# Nanobody substitutions at the interface with a fungal HPt domain

The target is an HPt domain-containing protein from fungi.

Target sequence: MTTFDQLLDMDDEDDHGFSFSIVSNYFEQAEATFKEMDTALNKGDLSELSRLGHFLKGSSAAIGLSKVKKTCERIQNIGNRQDGEERLTEAEALKRIESLLEQVKEEYAEAEAHLKSIYEEAR

Starting nanobody, numbered sequentially along the chain: QVQLQESGGGLVQPGGSLRLSCTASESLDDILVMGWYRQISGKERELVARINIPLDYTDYSDSVKGRFTITRDNTKNTVYLQMNSLKRGDTAVYYCNAFALDDFGLEEIWGQGTQVTVSS

The two are predicted to dock like this:
């Protein structure tokens, strides 16, 4: 929220074209990343899940999507078989990531709808 | 607090090239946007080029599209501006700009500027 407002504030006088281009590109990349996470989960590829979680964590932070960021951070850490101080087996990590992937897709869908409504009102 | 250091400015003939560098004092992982603005004498500061660091997305002013290219090197915490086909109208002080992400939002940071002079 606050970070997103500052993103809007970096736009020039010509509407919010720059911030919208950043947000639109984020939507494309996030949706592609979710598909890659689905593939990695089906293959049991924890290393790839961790890499993808790290990537989307950073992108989401830059847009100000704190819920998505936090869930991606957990995916990143659990892909390294860590959940807090708990060391996980491969099977435990995959099962937790399956649940978190469902959760983050819901968080993303809510954020996407909210952000799109902001740009429709700013038109 | 992130600090920005520009280099690479100088005197060049029309049609020539220069490469500007901007090095951040901290990792680019904490920076949302880096870019270049310029101030032509007697005018307000204007956007030249900027890059969304996490998404690797670039934006250019119309006056420099096709001539200037912004790139980055994460290992050196540096963003570059390759300026080709320079024109007298590109003469300006070029400022590096960044928006760094912290716990409370975005902090806007400016470099001290580097002079680019296009003259025969």
């Amino acid at each position: 929220m606050t970070t997103f407002d500052q993103l809007l504030d970096m736009d020039d006088e010509d509407d919010h074209g720059f911030s919208f281009s950043i947000v639109s590109n984020y939507f494309e990349q996030a949706e592609a990343t979710f598909k890659e996470m689905d593939t990695a989960l089906n293959k049991g590829d924890l290393s790839e899940l961790s890499r993808l979680g790290h990537f989307l964590k950073g992108s989401s932070a830059a847009i100000g999507l704190s819920k998505v960021k936090k869930t991606c951070e957990r995916i990143q850490n659990i892909g390294n078989r860590q959940d807090g101080e708990e060391r996980l087996t491969e099977a435990e990590a995959l099962k937790r990531i399956e649940s978190l992937l469902e959760q983050v897709k819901e968080e993303y869908a809510e954020a996407e709808a909210h952000l799109k409504s902001i740009y429709e009102e700013a038109r | 607090q992130v600090q920005l250091q520009e280099s690479g400015g100088g005197l060049v003939q029309p049609g020539g090239s220069l490469r500007l560098s901007c090095t951040a004092s901290e990792s680019l992982d904490d920076i949302l946007v880096m870019g270049w603005y310029r101030q032509i004498s007697g005018k307000e500061r204007e956007l030249v080029a900027r890059i969304n660091i996490p998404l690797d997305y670039t934006d250019y002013s119309d006056s420099v599209k096709g001539r200037f290219t912004i790139t980055r090197d994460n290992t050196k915490n540096t963003v570059y501006l390759q300026m080709n086909s320079l024109k007298r109208g590109d003469t300006a002080v070029y400022y590096c700009n960044a928006f760094a992400l912290d716990d409370f939002g975005l902090e806007e940071i400016w470099g001290q500027g580097t002079q680019v002079t296009v003259s025969s």

All structures and binding effects described here are computed predictions, and none has been measured.

## CDR2 and the target's helices

N52F, in the nanobody's CDR2, ranks higher than the starting design. N52 only grazes target I22, whereas F52 packs against target L7, M10, I22 and A62. The pose shifts with it: binder Y57 reaches target I22 and binder L101 reaches target Q6, while binder R50 loses its hydrogen bond to the target's M10 backbone. The likely gain comes from replacing a small amide with a ring that can cover a hydrophobic patch. This mutant becomes the template, the best design so far and the basis for further substitutions.

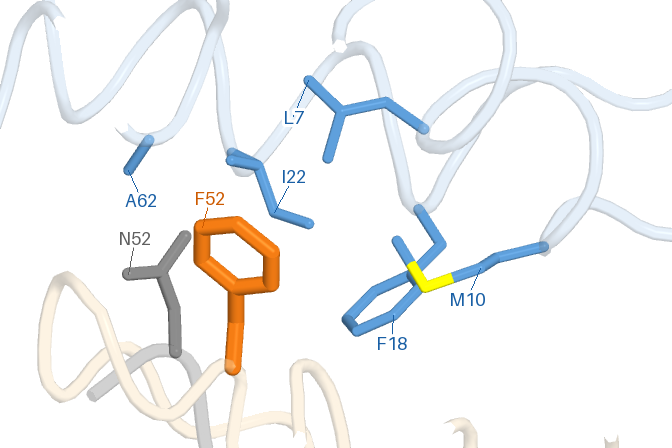
N52F with the old side chain in gray, the new one in orange, and target L7, M10, F18, I22 and A62 in blue. Each close-up shows one of several predicted models, with close polar atoms joined by dashes; the text counts only contacts that most of the models share.

P54R is predicted to bind far worse than the template. P54 rests against target A62, but with arginine there the nanobody has no reliable placement. Proline is compact and restricts the loop's backbone, so a long, flexible, charged residue may spoil both the local fit and the shape of CDR2. P54 stays.

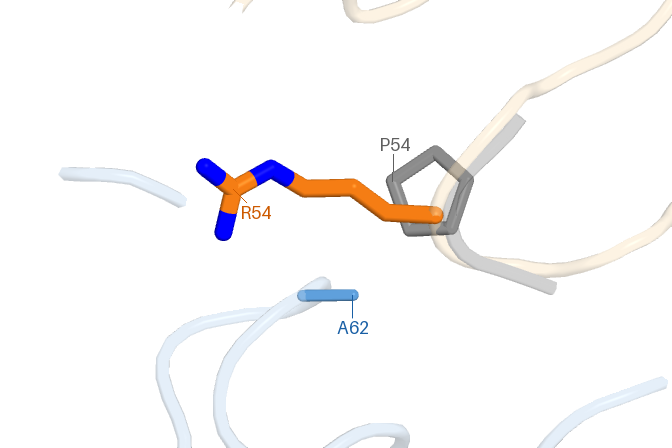
P54R beside target A62, with the mutant laid onto the template's pose.

F52Y lowers the predicted affinity. Tyrosine keeps the packing on target L7 and I22 and hydrogen-bonds to the backbone of target A62, but it gives up phenylalanine's packing on M10 and A62. Binder R50 also recovers its bond to the target's M10 backbone. The added hydrogen bonds apparently do not pay for putting a hydroxyl into this nonpolar site, and F52 is kept.

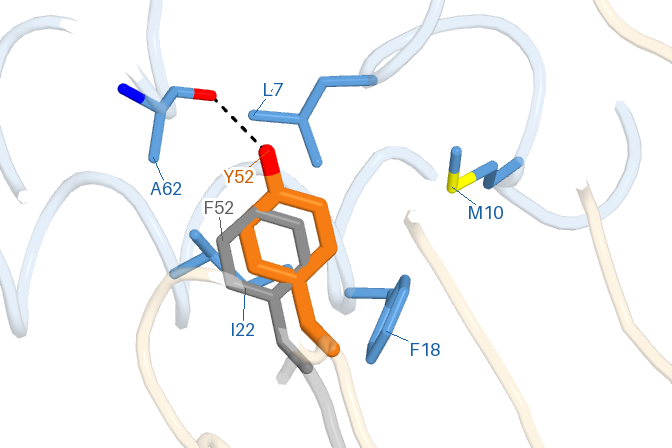
F52Y among target L7, M10, F18, I22 and A62.

Y57Q underperforms the template in silico. Y57 lies across target F18, S21, I22 and N25, while glutamine packs only on I22 and hydrogen-bonds to N25. Elsewhere, binder R50 regains its backbone bond, binder F52 moves from target M10 to F18, and binder L101 leaves target Q6. A polar side chain seems a poor trade for the lost packing, so it is not adopted.

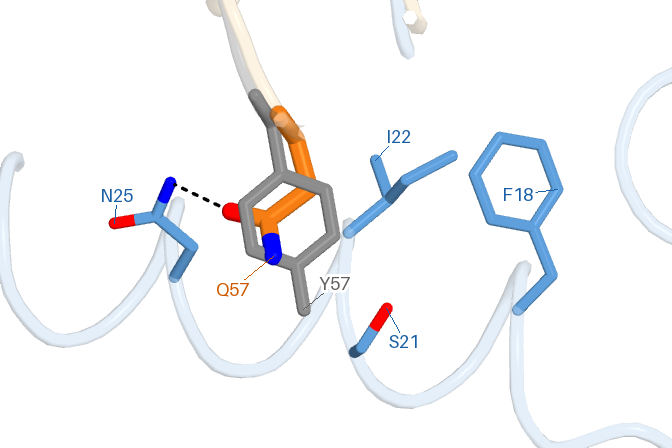
Y57Q next to target F18, S21, I22 and N25.

Y57L ranks about level with the template. Leucine packs on target I22 and N25 but loses tyrosine's contacts with F18 and S21, and binder R50, F52 and L101 respond just as they do with glutamine. The comparison suggests that position 57 can do without a ring if the replacement is nonpolar. With no gain, the template keeps Y57.

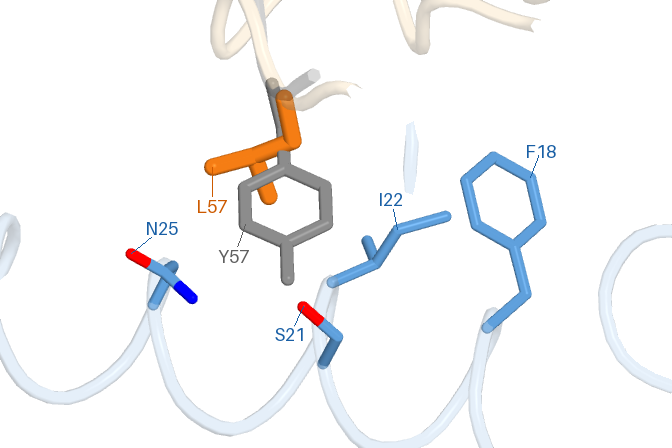
Y57L next to target F18, S21, I22 and N25.

With F52I, predicted affinity is far lower. Where phenylalanine spans target L7, M10, I22 and A62, the isoleucine mutant yields no trustworthy binding arrangement. Hydrophobicity alone is evidently not enough: a shorter, beta-branched side chain probably cannot fill the space that the flat ring occupies. F52 remains.

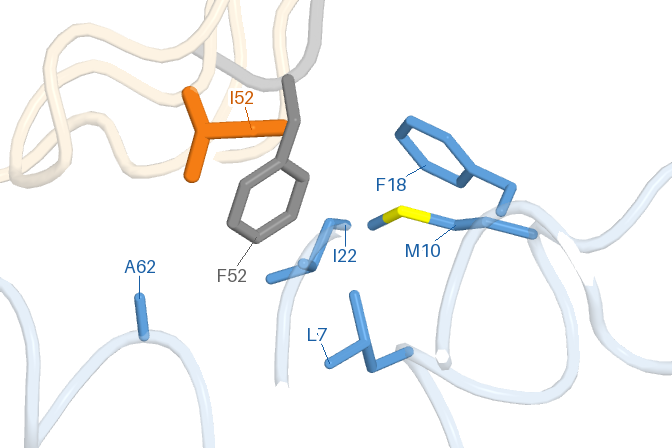
F52I with target L7, M10, F18, I22 and A62.

## The binder residues around target F18

D59L, in CDR2, is predicted to destabilize the complex severely. D59 packs against target F18, and although leucine looks like a natural partner for an aromatic ring, the mutant cannot be positioned with confidence. The contacts do not explain the loss, and the aspartate stays.

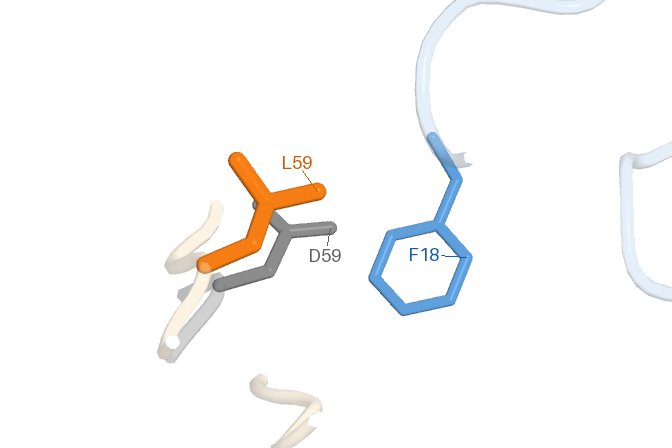
D59L beside target F18.

R50V, also in CDR2, ranks far lower than the template. R50 packs on target F18, and no dependable pose emerges with valine. Arginine offers a long aliphatic stem and a flat, charged tip that can lie against a ring, and valine may simply be too short to replace it. The substitution is dropped.

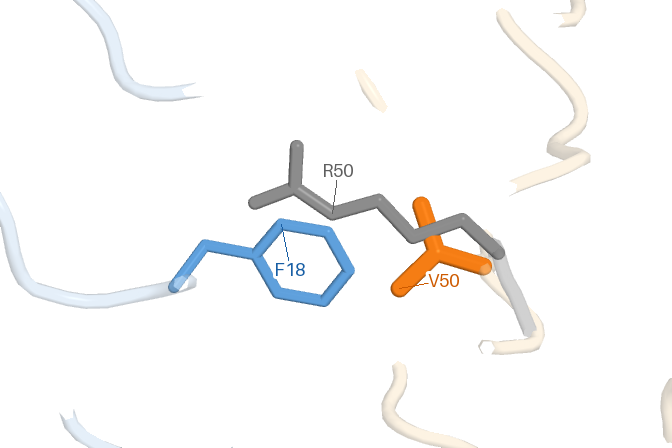
R50V near target F18, with the mutant laid onto the template's pose.

R50L likewise binds far worse in the prediction. Leucine reaches further than valine, yet arginine's contact with target F18 again gives way to an uncertain placement. Together these mutants suggest that the site needs arginine's full length, its charge or its hydrogen bonding, without showing which. R50 is retained.

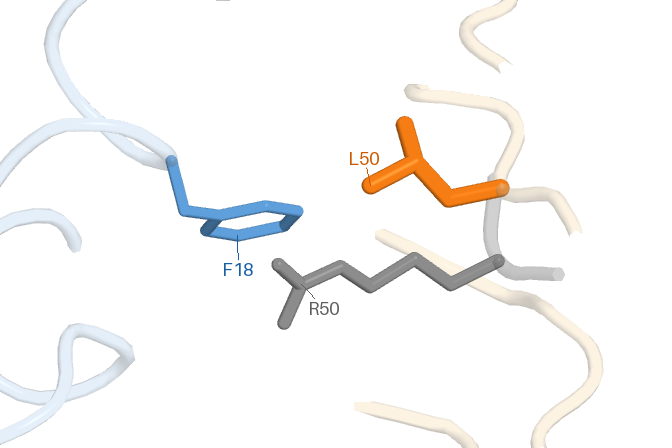
R50L beside target F18.

## CDR2 positions 55, 57 and 59

L55H underperforms in silico. L55 packs on target S59 in this template, while the histidine mutant has no well-defined pose. A more polar side chain may be unwelcome here, though that is a tentative reading without new contacts to inspect. Leucine stays in the template.

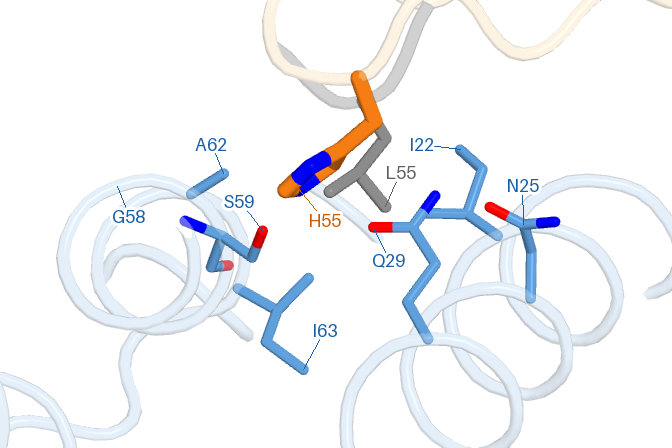
L55H laid onto the template's pose, with target I22, N25, Q29, G58, S59, A62 and I63.

Y57V is predicted to bind better than the template. Despite its small size, valine keeps tyrosine's contacts with target F18, S21, I22 and N25. Binder R50 recovers its bond to the target's M10 backbone, binder F52 exchanges target M10 for F18 and I63, and binder L101 leaves target Q6.

Most of those shifts also occur with glutamine and leucine, so they cannot explain the gain alone. What sets valine apart is its retained packing on target F18 and S21, plus the contact between binder F52 and target I63. A compact nonpolar residue plausibly lets the loop sit more snugly. The template now carries N52F/Y57V.

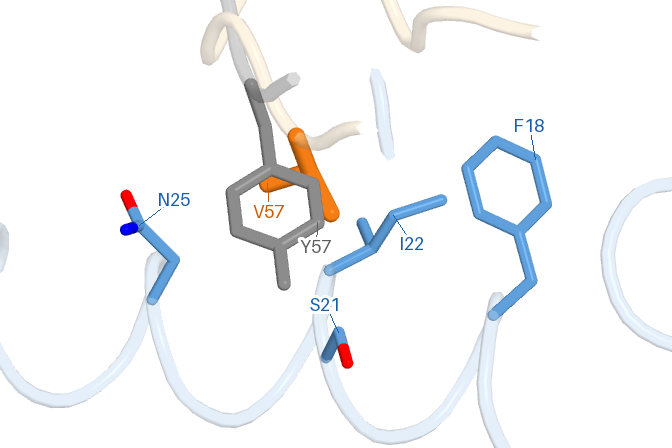
Y57V against target F18, S21, I22 and N25.

D59I gives a lower predicted affinity than this new template. Isoleucine packs on target F18 as aspartate does, but neighboring binder V57 loses its own contact with that ring. Since leucine also fares poorly here, on the earlier template, a bulkier hydrophobe may disturb the local packing or remove a useful charge. D59 is kept.

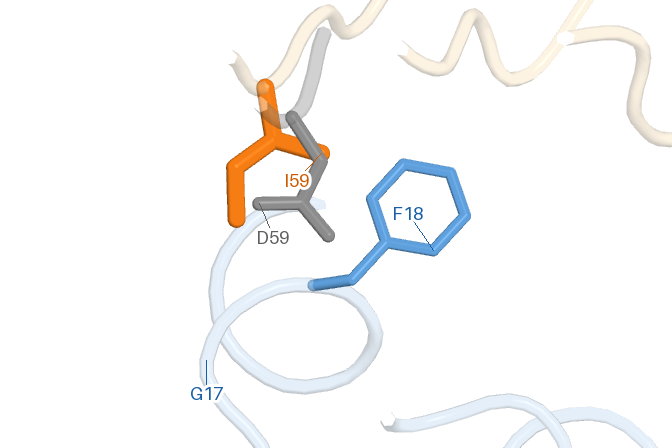
D59I near target G17 and F18.

## The CDR3 edge and the CDR2 tip

F104S, in CDR3, leaves predicted affinity essentially unchanged. F104 only brushes target Q6, and serine makes no persistent contact with the target. Losing a whole ring at so little cost suggests that this side chain is peripheral to the interface. The template is left as it is.

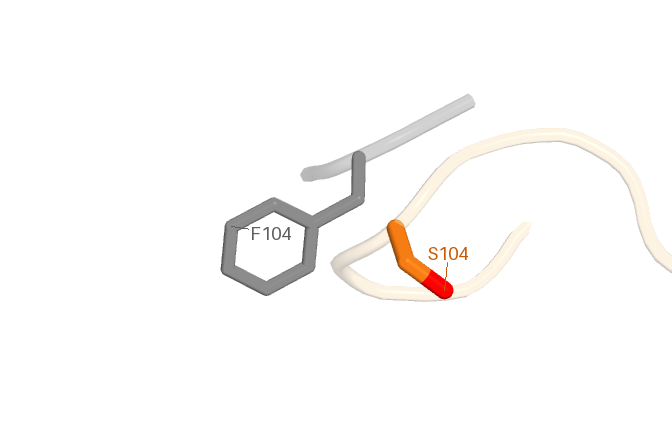
F104S, with no target residue close enough to be drawn.

L55F, back in CDR2, is predicted to stabilize the complex. In the current template, L55 packs on target I22 and Y26. Phenylalanine keeps those contacts and extends to target N25, Q29, S59 and I63, while binder F52 lets go of I63. The larger ring appears to fill a broad site that leucine only partly covers. Given the histidine result, its nonpolar character probably matters as well as its shape. F55 joins the template.

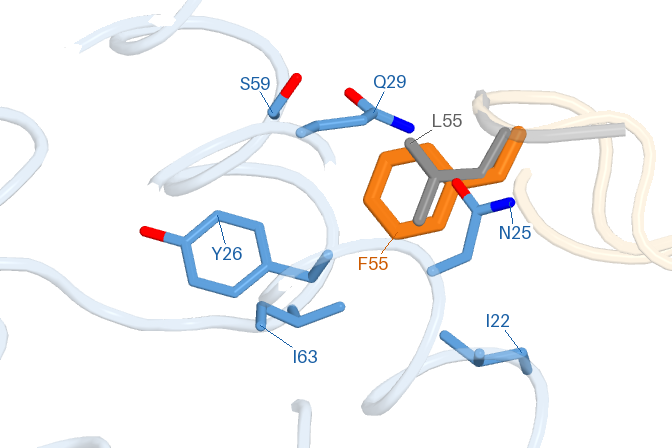
L55F among target I22, N25, Y26, Q29, S59 and I63.

G105T, in CDR3, performs about the same as the template in silico. Glycine and threonine both make only glancing contact with target Q6. The added side chain seems to find nothing useful to pack against, so G105 stays.

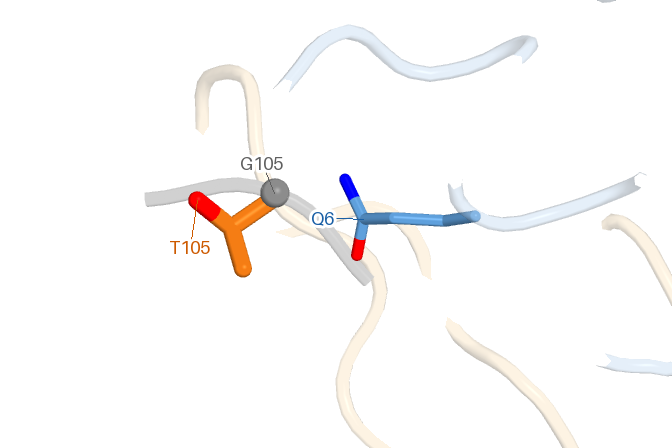
G105T near target Q6.

## The whole interface

The best design overall is N52F/L55F/Y57V. It ranks far higher than the starting nanobody, and its interface is predicted with confidence.

Final sequence: QVQLQESGGGLVQPGGSLRLSCTASESLDDILVMGWYRQISGKERELVARIFIPFDVTDYSDSVKGRFTITRDNTKNTVYLQMNSLKRGDTAVYYCNAFALDDFGLEEIWGQGTQVTVSS

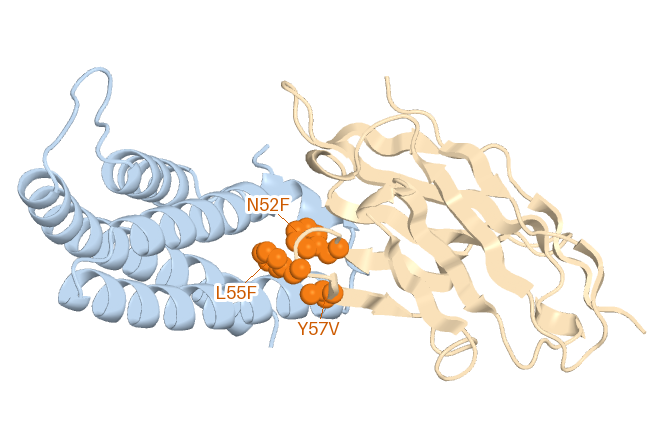
The final complex, with the target in pale blue, the binder in pale orange and the side chains that differ from the start as orange spheres.

The predictions favor a binder that covers the target's helical face with closely fitted, largely nonpolar CDR2 side chains. Phenylalanine suits binder position 52, against target L7, F18, I22 and A62. It also suits position 55, against target I22, N25, Y26, Q29, S59 and I63. Position 57 does best with compact valine over target F18, S21, I22 and N25.

They also favor keeping binder P54 against target A62, binder D59 against target F18, and binder R50, which packs on F18 and hydrogen-bonds to the target's M10 backbone. Binder V33 and F99 cover target M10, with V33 also touching F18, and binder L106 packs on target Q6 and bonds to it through its backbone. These supporting positions are untested, while the substitutions tried at 104 and 105 make little difference.

The changes to avoid, on these predictions, are polar groups at binder positions 52, 55 and 57, isoleucine at 52, arginine at 54, and aliphatic replacements for R50 or D59. Neither an extra hydrogen bond nor extra hydrophobicity is expected to help unless the side chain also fits its site.